The target is the ribosome assembly RNA-binding protein YhbY from Gammaproteobacteria.

Target sequence: MSLQARERRNLRRVGHHLDPVVTIGDGGVSDGVIAETNRALKDHELIKVRLPAVEREDRRALADALCAACRAELVQSIGRIVLIYRAAAEPDPNKSNVLRHQLAR

Starting antibody Fv, with its heavy (HC) and light (LC) chains each numbered sequentially: VH: EVQLQQSGAELVKPGSSVKISCKTSGDTSTAGLMNWVKQSHGKSLEWIGNIFVHSGSTRYNQKFKGKATLTVDKSSSTAYIQLNSLTSEDSAVYYCARIDAAVLTVESASTFYWGQGTTLTVSS VL: DIVMTQSPASLSASVGDTVTITCRASEFSKNALTWYQQKQGGSPQLLVYATSKLADAVPSRFSGSGSGTQFSLKINRLQPEDFGTYYCQHFKYFRTAFGGGTKLEIK

All structures and binding changes here are computed predictions, not measurements.

Problem: What is the verdict on HC serine 55 to alanine?

Solution: It is predicted to be beneficial, and this variant becomes the running best. In CDR-H2, Ser55 hydrogen-bonds to target Asp64, whereas alanine simply rests against it. HC Ser57 also bonds to that aspartate in the starting design, so a second hydroxyl may not repay the cost of shedding its water.

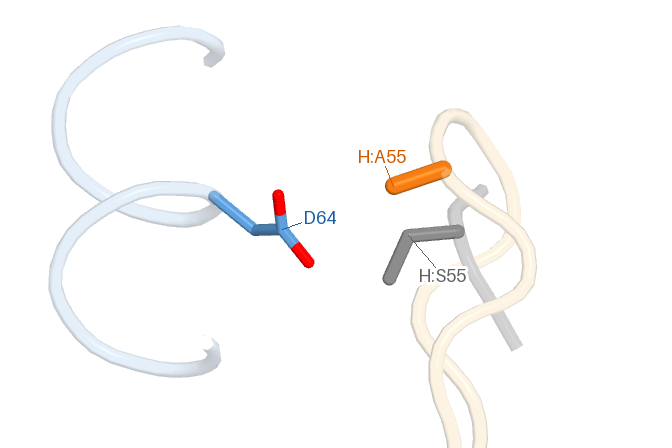
HC serine 55 to alanine beside target Asp64, with the old side chain gray, the new one orange and the target blue. Dashes in these pictures mark polar contacts in a single prediction; the text counts only contacts that most of the models share.

Problem: What does HC arginine 59 to tyrosine do to binding?

Solution: It weakens predicted binding, so arginine stays. This CDR-H2 residue lies against target Glu57, Asp58 and Ala61 and forms a salt bridge with Asp58. Tyrosine gives up the bridge for hydrogen bonds to target Arg60, Asp64 and the Ala61 backbone. Near two acidic residues, the positive charge seems to be worth more.

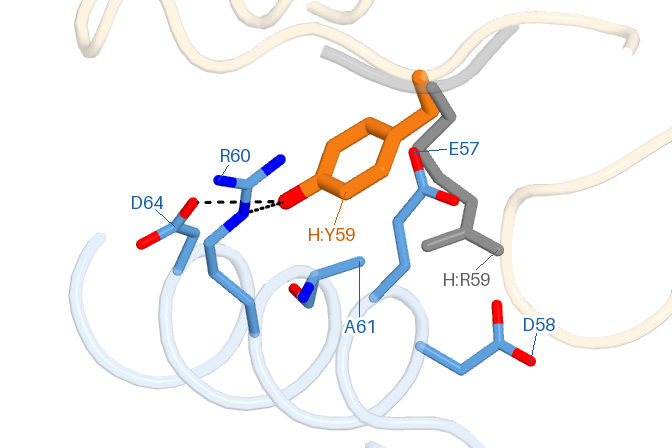
HC arginine 59 to tyrosine, with target Glu57, Asp58, Arg60, Ala61 and Asp64.

Problem: If we swap in LC phenylalanine 94 to tyrosine, does the binder hold the target any differently?

Solution: Yes, it is predicted to hold on better, and the edit is kept. Both rings sit in CDR-L3 against target Ala61, Leu62 and Ala65, a nonpolar patch of helix. The added hydroxyl finds no evident partner, and HC Ala31 loses touch with target Ala68, so the contacts do not explain the gain.

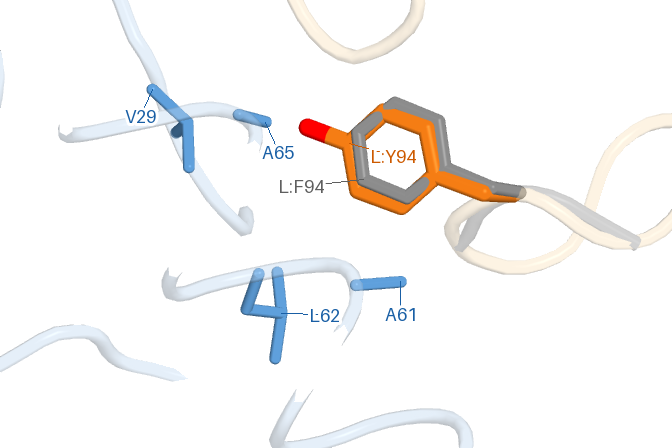
LC phenylalanine 94 to tyrosine, with target Val29, Ala61, Leu62 and Ala65.

Problem: Does LC tyrosine 94 to isoleucine outperform the running best?

Solution: No, it underperforms badly in the model, and tyrosine stays. Isoleucine leaves the nonpolar patch and meets target Asp58 as the binder repositions. HC Phe52 also loses target Asp64, and HC Arg59 loses target Ala61. A shorter, branched side chain probably cannot cover the surface that a flat ring does.

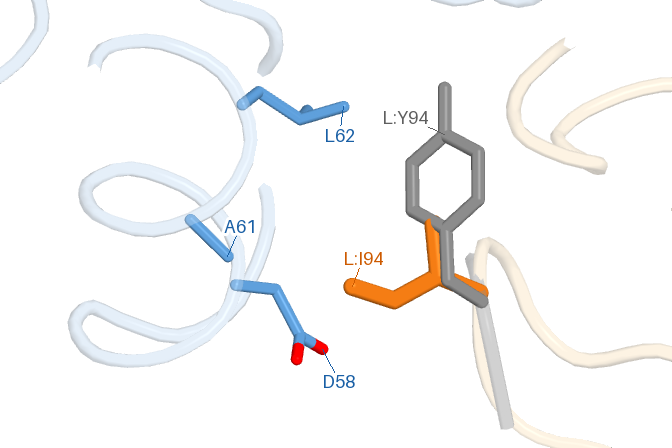
LC tyrosine 94 to isoleucine, the old binder overlaid on the new pose, with target Asp58, Ala61 and Leu62.

Problem: How does predicted affinity change with HC threonine 105 to serine?

Solution: Predicted affinity rises, giving a new running best. In CDR-H3, threonine only grazes target Gly27, Val29 and Ser30, while serine sits against target Asp31 and hydrogen-bonds to it. HC Glu107 gains a bond to the Asp31 backbone, and HC Ala31 and Ala101 both reach target Ala68. Dropping the methyl group may let the loop settle with its hydroxyl facing the carboxylate.

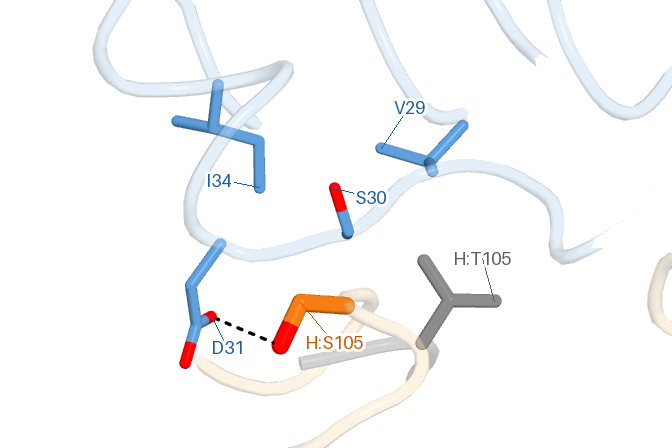
HC threonine 105 to serine, the old binder overlaid on the new pose, with target Val29, Ser30, Asp31 and Ile34.

Problem: With HC Ser105 in place, what is the verdict on LC tyrosine 94 to isoleucine?

Solution: It is predicted to be highly detrimental and is dropped. Of the ring's three target partners, isoleucine keeps only Ala61. The binder moves, parting HC His54 from target Asp64 and HC Ala101 from target Ala68. The improved CDR-H3 apparently cannot compensate for the missing ring.

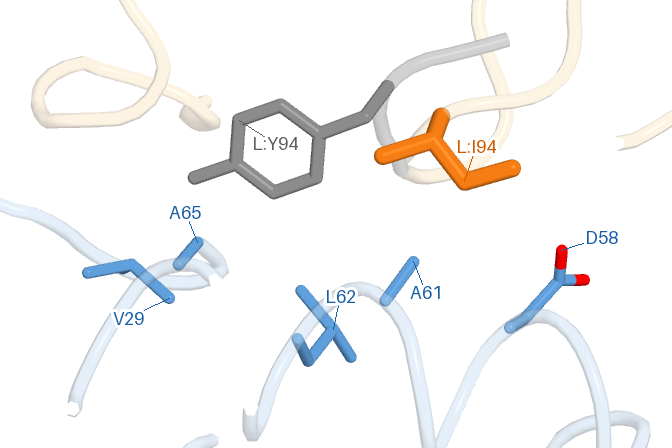
LC tyrosine 94 to isoleucine, with target Val29, Asp58, Ala61, Leu62 and Ala65.

Problem: What does HC phenylalanine 52 to tryptophan do to binding?

Solution: It greatly weakens predicted binding, so phenylalanine remains. The single ring in CDR-H2 fits against target Ala61, Asp64 and Ala65. Tryptophan merely brushes target Ala65, Ala68 and Ala69 in an altered pose, and HC Ala31, His54 and Ala55 each lose a contact with that helix. The double ring is probably too large for the space.

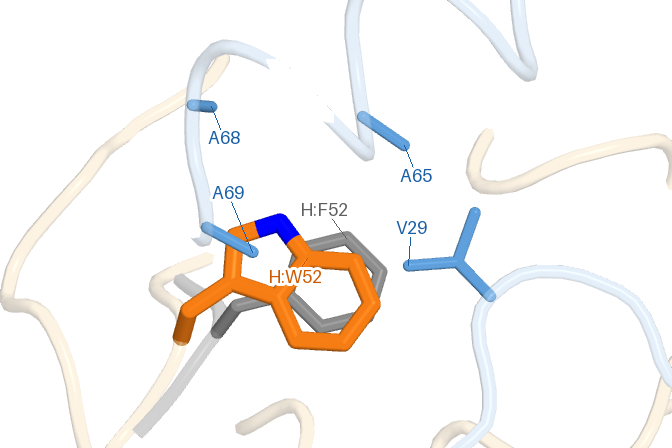
HC phenylalanine 52 to tryptophan, the old binder overlaid on the new pose, with target Val29, Ala65, Ala68 and Ala69.

Problem: Does the binder hold on any differently with HC alanine 55 to phenylalanine?

Solution: Yes, it is predicted to lose some hold, and alanine stays. The ring keeps alanine's contact with target Asp64 and adds Ala68, while LC Tyr93 picks up target Gly28 and Pro52. However, HC His54 loses its contact and hydrogen bond with Asp64, and HC Ala31 loses Ala68. Bulk here seems to displace more useful neighbors.

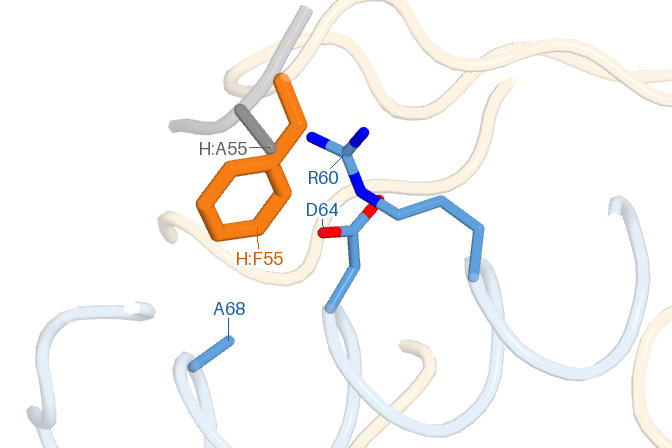
HC alanine 55 to phenylalanine, with target Arg60, Asp64 and Ala68.

Problem: Does HC valine 106 to isoleucine outperform the running best?

Solution: No, they are predicted to perform alike, and valine is retained. Both CDR-H3 residues make a backbone-to-backbone hydrogen bond with target Val29. Valine touches target Gly28 and Val29, and isoleucine touches Val29 and Ser30. The shared main-chain bond may matter more than one extra carbon.

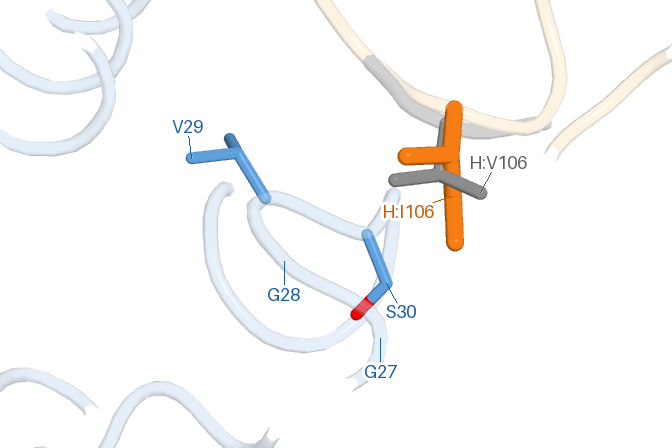
HC valine 106 to isoleucine, with target Gly27, Gly28, Val29 and Ser30.

Problem: How does predicted affinity respond to HC arginine 59 to glycine?

Solution: Predicted affinity falls steeply, and the edit is discarded. Arginine here bonds to the target Glu57 backbone, lies against Glu57 and Ala61, and pairs with Asp58. Glycine hardly reaches Glu57, the binder shifts, and HC His54 comes away from target Asp64 and Ala68. Losing both reach and charge likely loosens CDR-H2.

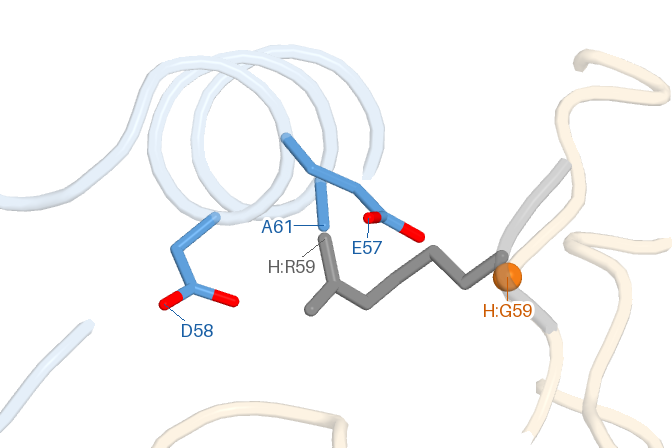
HC arginine 59 to glycine, with target Glu57, Asp58 and Ala61.

Problem: What is the verdict on LC tyrosine 94 to aspartate?

Solution: It is predicted to be severely detrimental, so tyrosine stays. The model cannot place this variant reliably, leaving no new contacts to interpret. Plausibly, a small charged group is a poor substitute for a ring covering nonpolar target Ala61, Leu62 and Ala65.

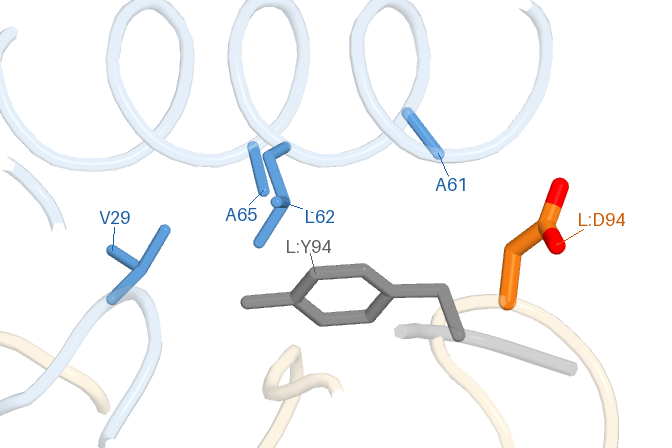
LC tyrosine 94 to aspartate, with target Val29, Ala61, Leu62 and Ala65.

Problem: Now that LC Tyr94 and HC Ser105 are present, what does HC arginine 59 to tyrosine do to binding?

Solution: It weakens predicted binding sharply and is set aside. Tyrosine again bonds to target Asp64 and the Ala61 backbone, but gives up arginine's contacts with Glu57 and Asp58. The binder reorients, and HC His54 loses target Asp64 and Ala68. Since both glycine and tyrosine fare worse, a long, positive side chain appears to suit this site.

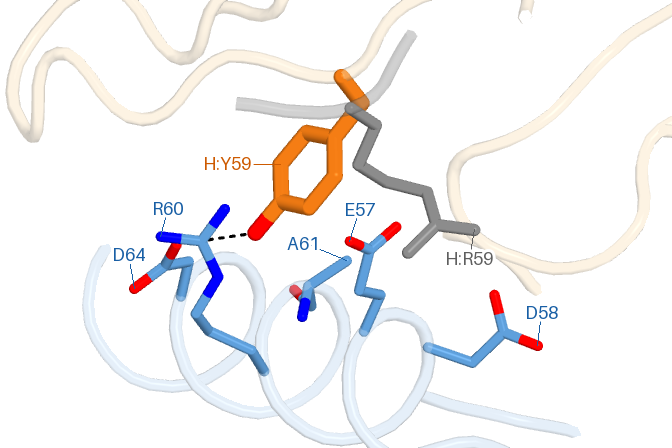
HC arginine 59 to tyrosine, with target Glu57, Asp58, Arg60, Ala61 and Asp64.

Problem: If we swap in HC serine 108 to arginine, does the binder's hold change?

Solution: Yes, it is predicted to hold on better, making this variant the running best. Serine at this CDR-H3 position has no consistent partner, whereas arginine reaches target Asp31 and forms a salt bridge. Its charge may also offset the repulsion between that aspartate and HC Glu107.

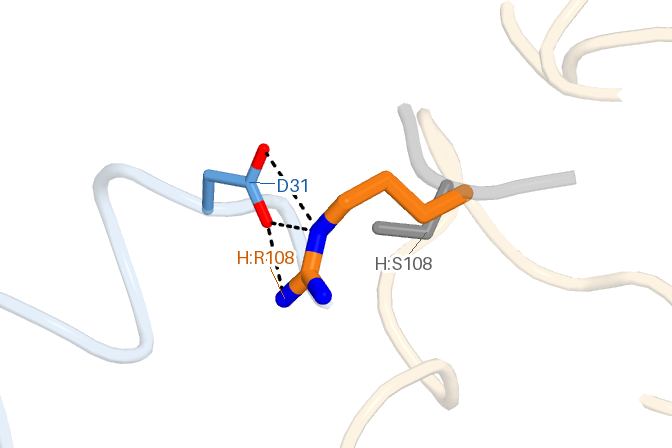
HC serine 108 to arginine, with target Asp31.

Problem: Does HC serine 105 to tyrosine outperform the running best?

Solution: No, it falls far short in the prediction, and serine stays. Tyrosine abandons the hydrogen bond to target Asp31 and lies against target Gly27 and Gly28. In the rearranged complex, HC Val106 meets Asp31 and LC Lys30 meets target Asp26, but Val106 loses its backbone bond to target Val29. Serine beats both threonine and tyrosine, suggesting that room is limited.

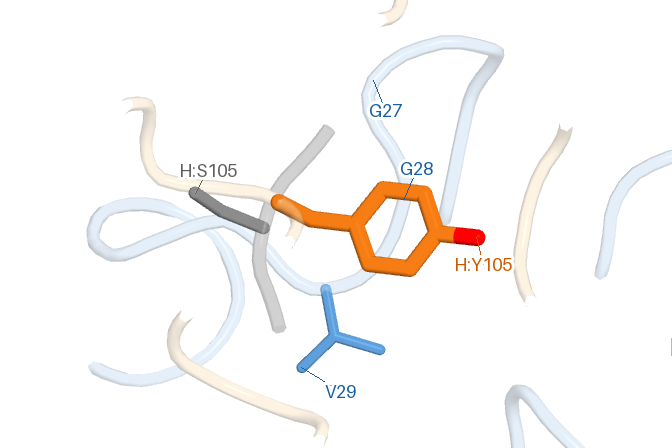
HC serine 105 to tyrosine, the old binder overlaid on the new pose, with target Gly27, Gly28 and Val29.

Problem: What happens to predicted affinity with HC phenylalanine 52 to asparagine?

Solution: Predicted affinity drops greatly, so the edit is not kept. The ring's contacts with target Ala61, Asp64 and Ala65 shrink to a faint touch on Asp64, and HC His54 loses target Asp64 and Ala68. Together with tryptophan, this suggests that the site needs a nonpolar group of about phenylalanine's size.

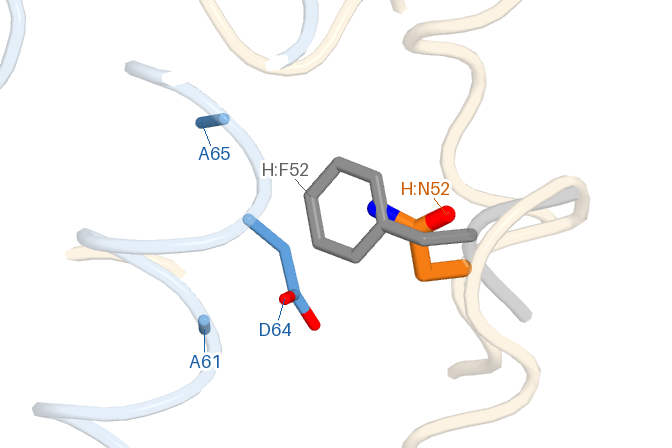
HC phenylalanine 52 to asparagine, with target Ala61, Asp64 and Ala65.

Problem: What is the verdict on HC glutamate 107 to asparagine?

Solution: It is predicted to be strongly detrimental, and glutamate remains. Despite the like charge nearby, this CDR-H3 glutamate rests against target Ser30 and Asp31 and bonds to the Asp31 backbone. Asparagine makes no lasting contact, HC Ser105 no longer rests against Asp31, and HC Ala31 and Ala101 lose target Ala68. Glutamate's reach and hydrogen bond seem to outweigh the repulsion.

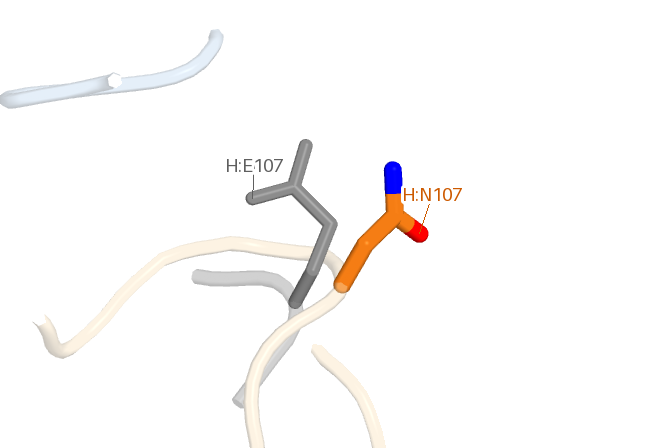
HC glutamate 107 to asparagine, the old binder overlaid on the new pose, with no target residue drawn.

Problem: What does HC histidine 54 to isoleucine do to binding?

Solution: It weakens predicted binding markedly, and histidine stays. From CDR-H2, histidine lies against target Asp64 and Ala68 and bonds to the Asp64 backbone. Isoleucine, whose side chain cannot hydrogen-bond, holds no stable contact. HC Ala101 also loses Ala68 and HC Ser105 loses target Asp31, hinting that histidine helps seat both loops.

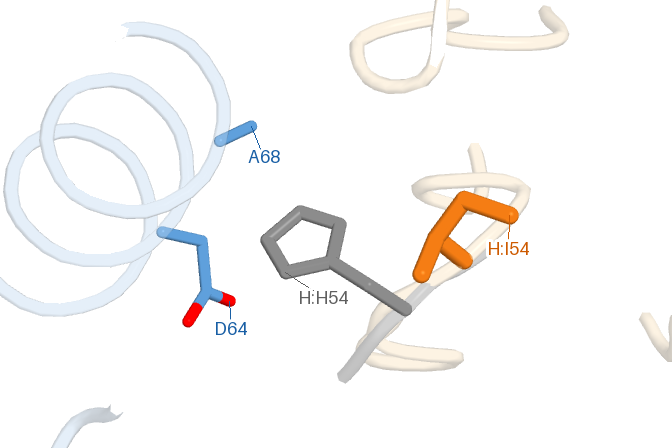
HC histidine 54 to isoleucine, with target Asp64 and Ala68.

The best design overall combines HC serine 55 to alanine, HC threonine 105 to serine, HC serine 108 to arginine and LC phenylalanine 94 to tyrosine. It is predicted to bind far better than the start, with a confidently modelled interface.

Final sequence: VH: EVQLQQSGAELVKPGSSVKISCKTSGDTSTAGLMNWVKQSHGKSLEWIGNIFVHAGSTRYNQKFKGKATLTVDKSSSTAYIQLNSLTSEDSAVYYCARIDAAVLSVERASTFYWGQGTTLTVSS VL: DIVMTQSPASLSASVGDTVTITCRASEFSKNALTWYQQKQGGSPQLLVYATSKLADAVPSRFSGSGSGTQFSLKINRLQPEDFGTYYCQHFKYYRTAFGGGTKLEIK

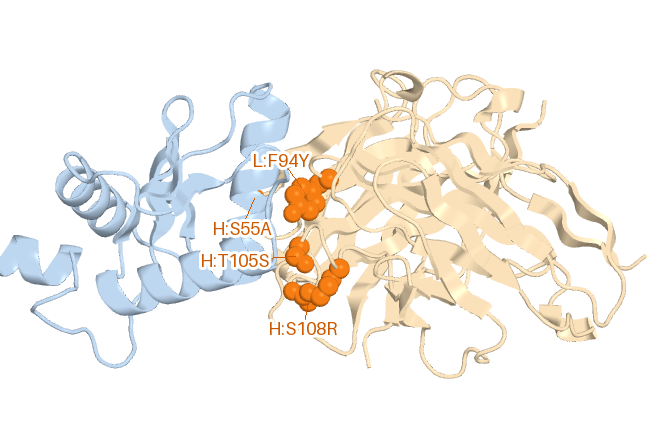
The whole final complex, with the target pale blue, the binder pale orange and the changed side chains as orange spheres.

Against the target helix carrying Ala61, Leu62 and Ala65, the predictions favor single aromatic rings, HC Phe52 and LC Tyr94. Around target Asp64, they favor the hydrogen-bonding HC His54 beside a small, nonpolar Ala55. Near acidic target Glu57 and Asp58, they favor arginine at HC 59, although in the final model LC Arg95 supplies the salt bridge there, to Glu57.

Along target Gly28 to Asp31, the predictions favor a small hydroxyl at HC 105, valine or isoleucine with its backbone bond at 106, glutamate at 107 and a positive arginine at 108. They disfavor extra bulk at HC 52, 55 and 105, loss of the ring at HC 52 or LC 94, and replacing HC His54, Arg59 or Glu107 with side chains that give up their polar contacts.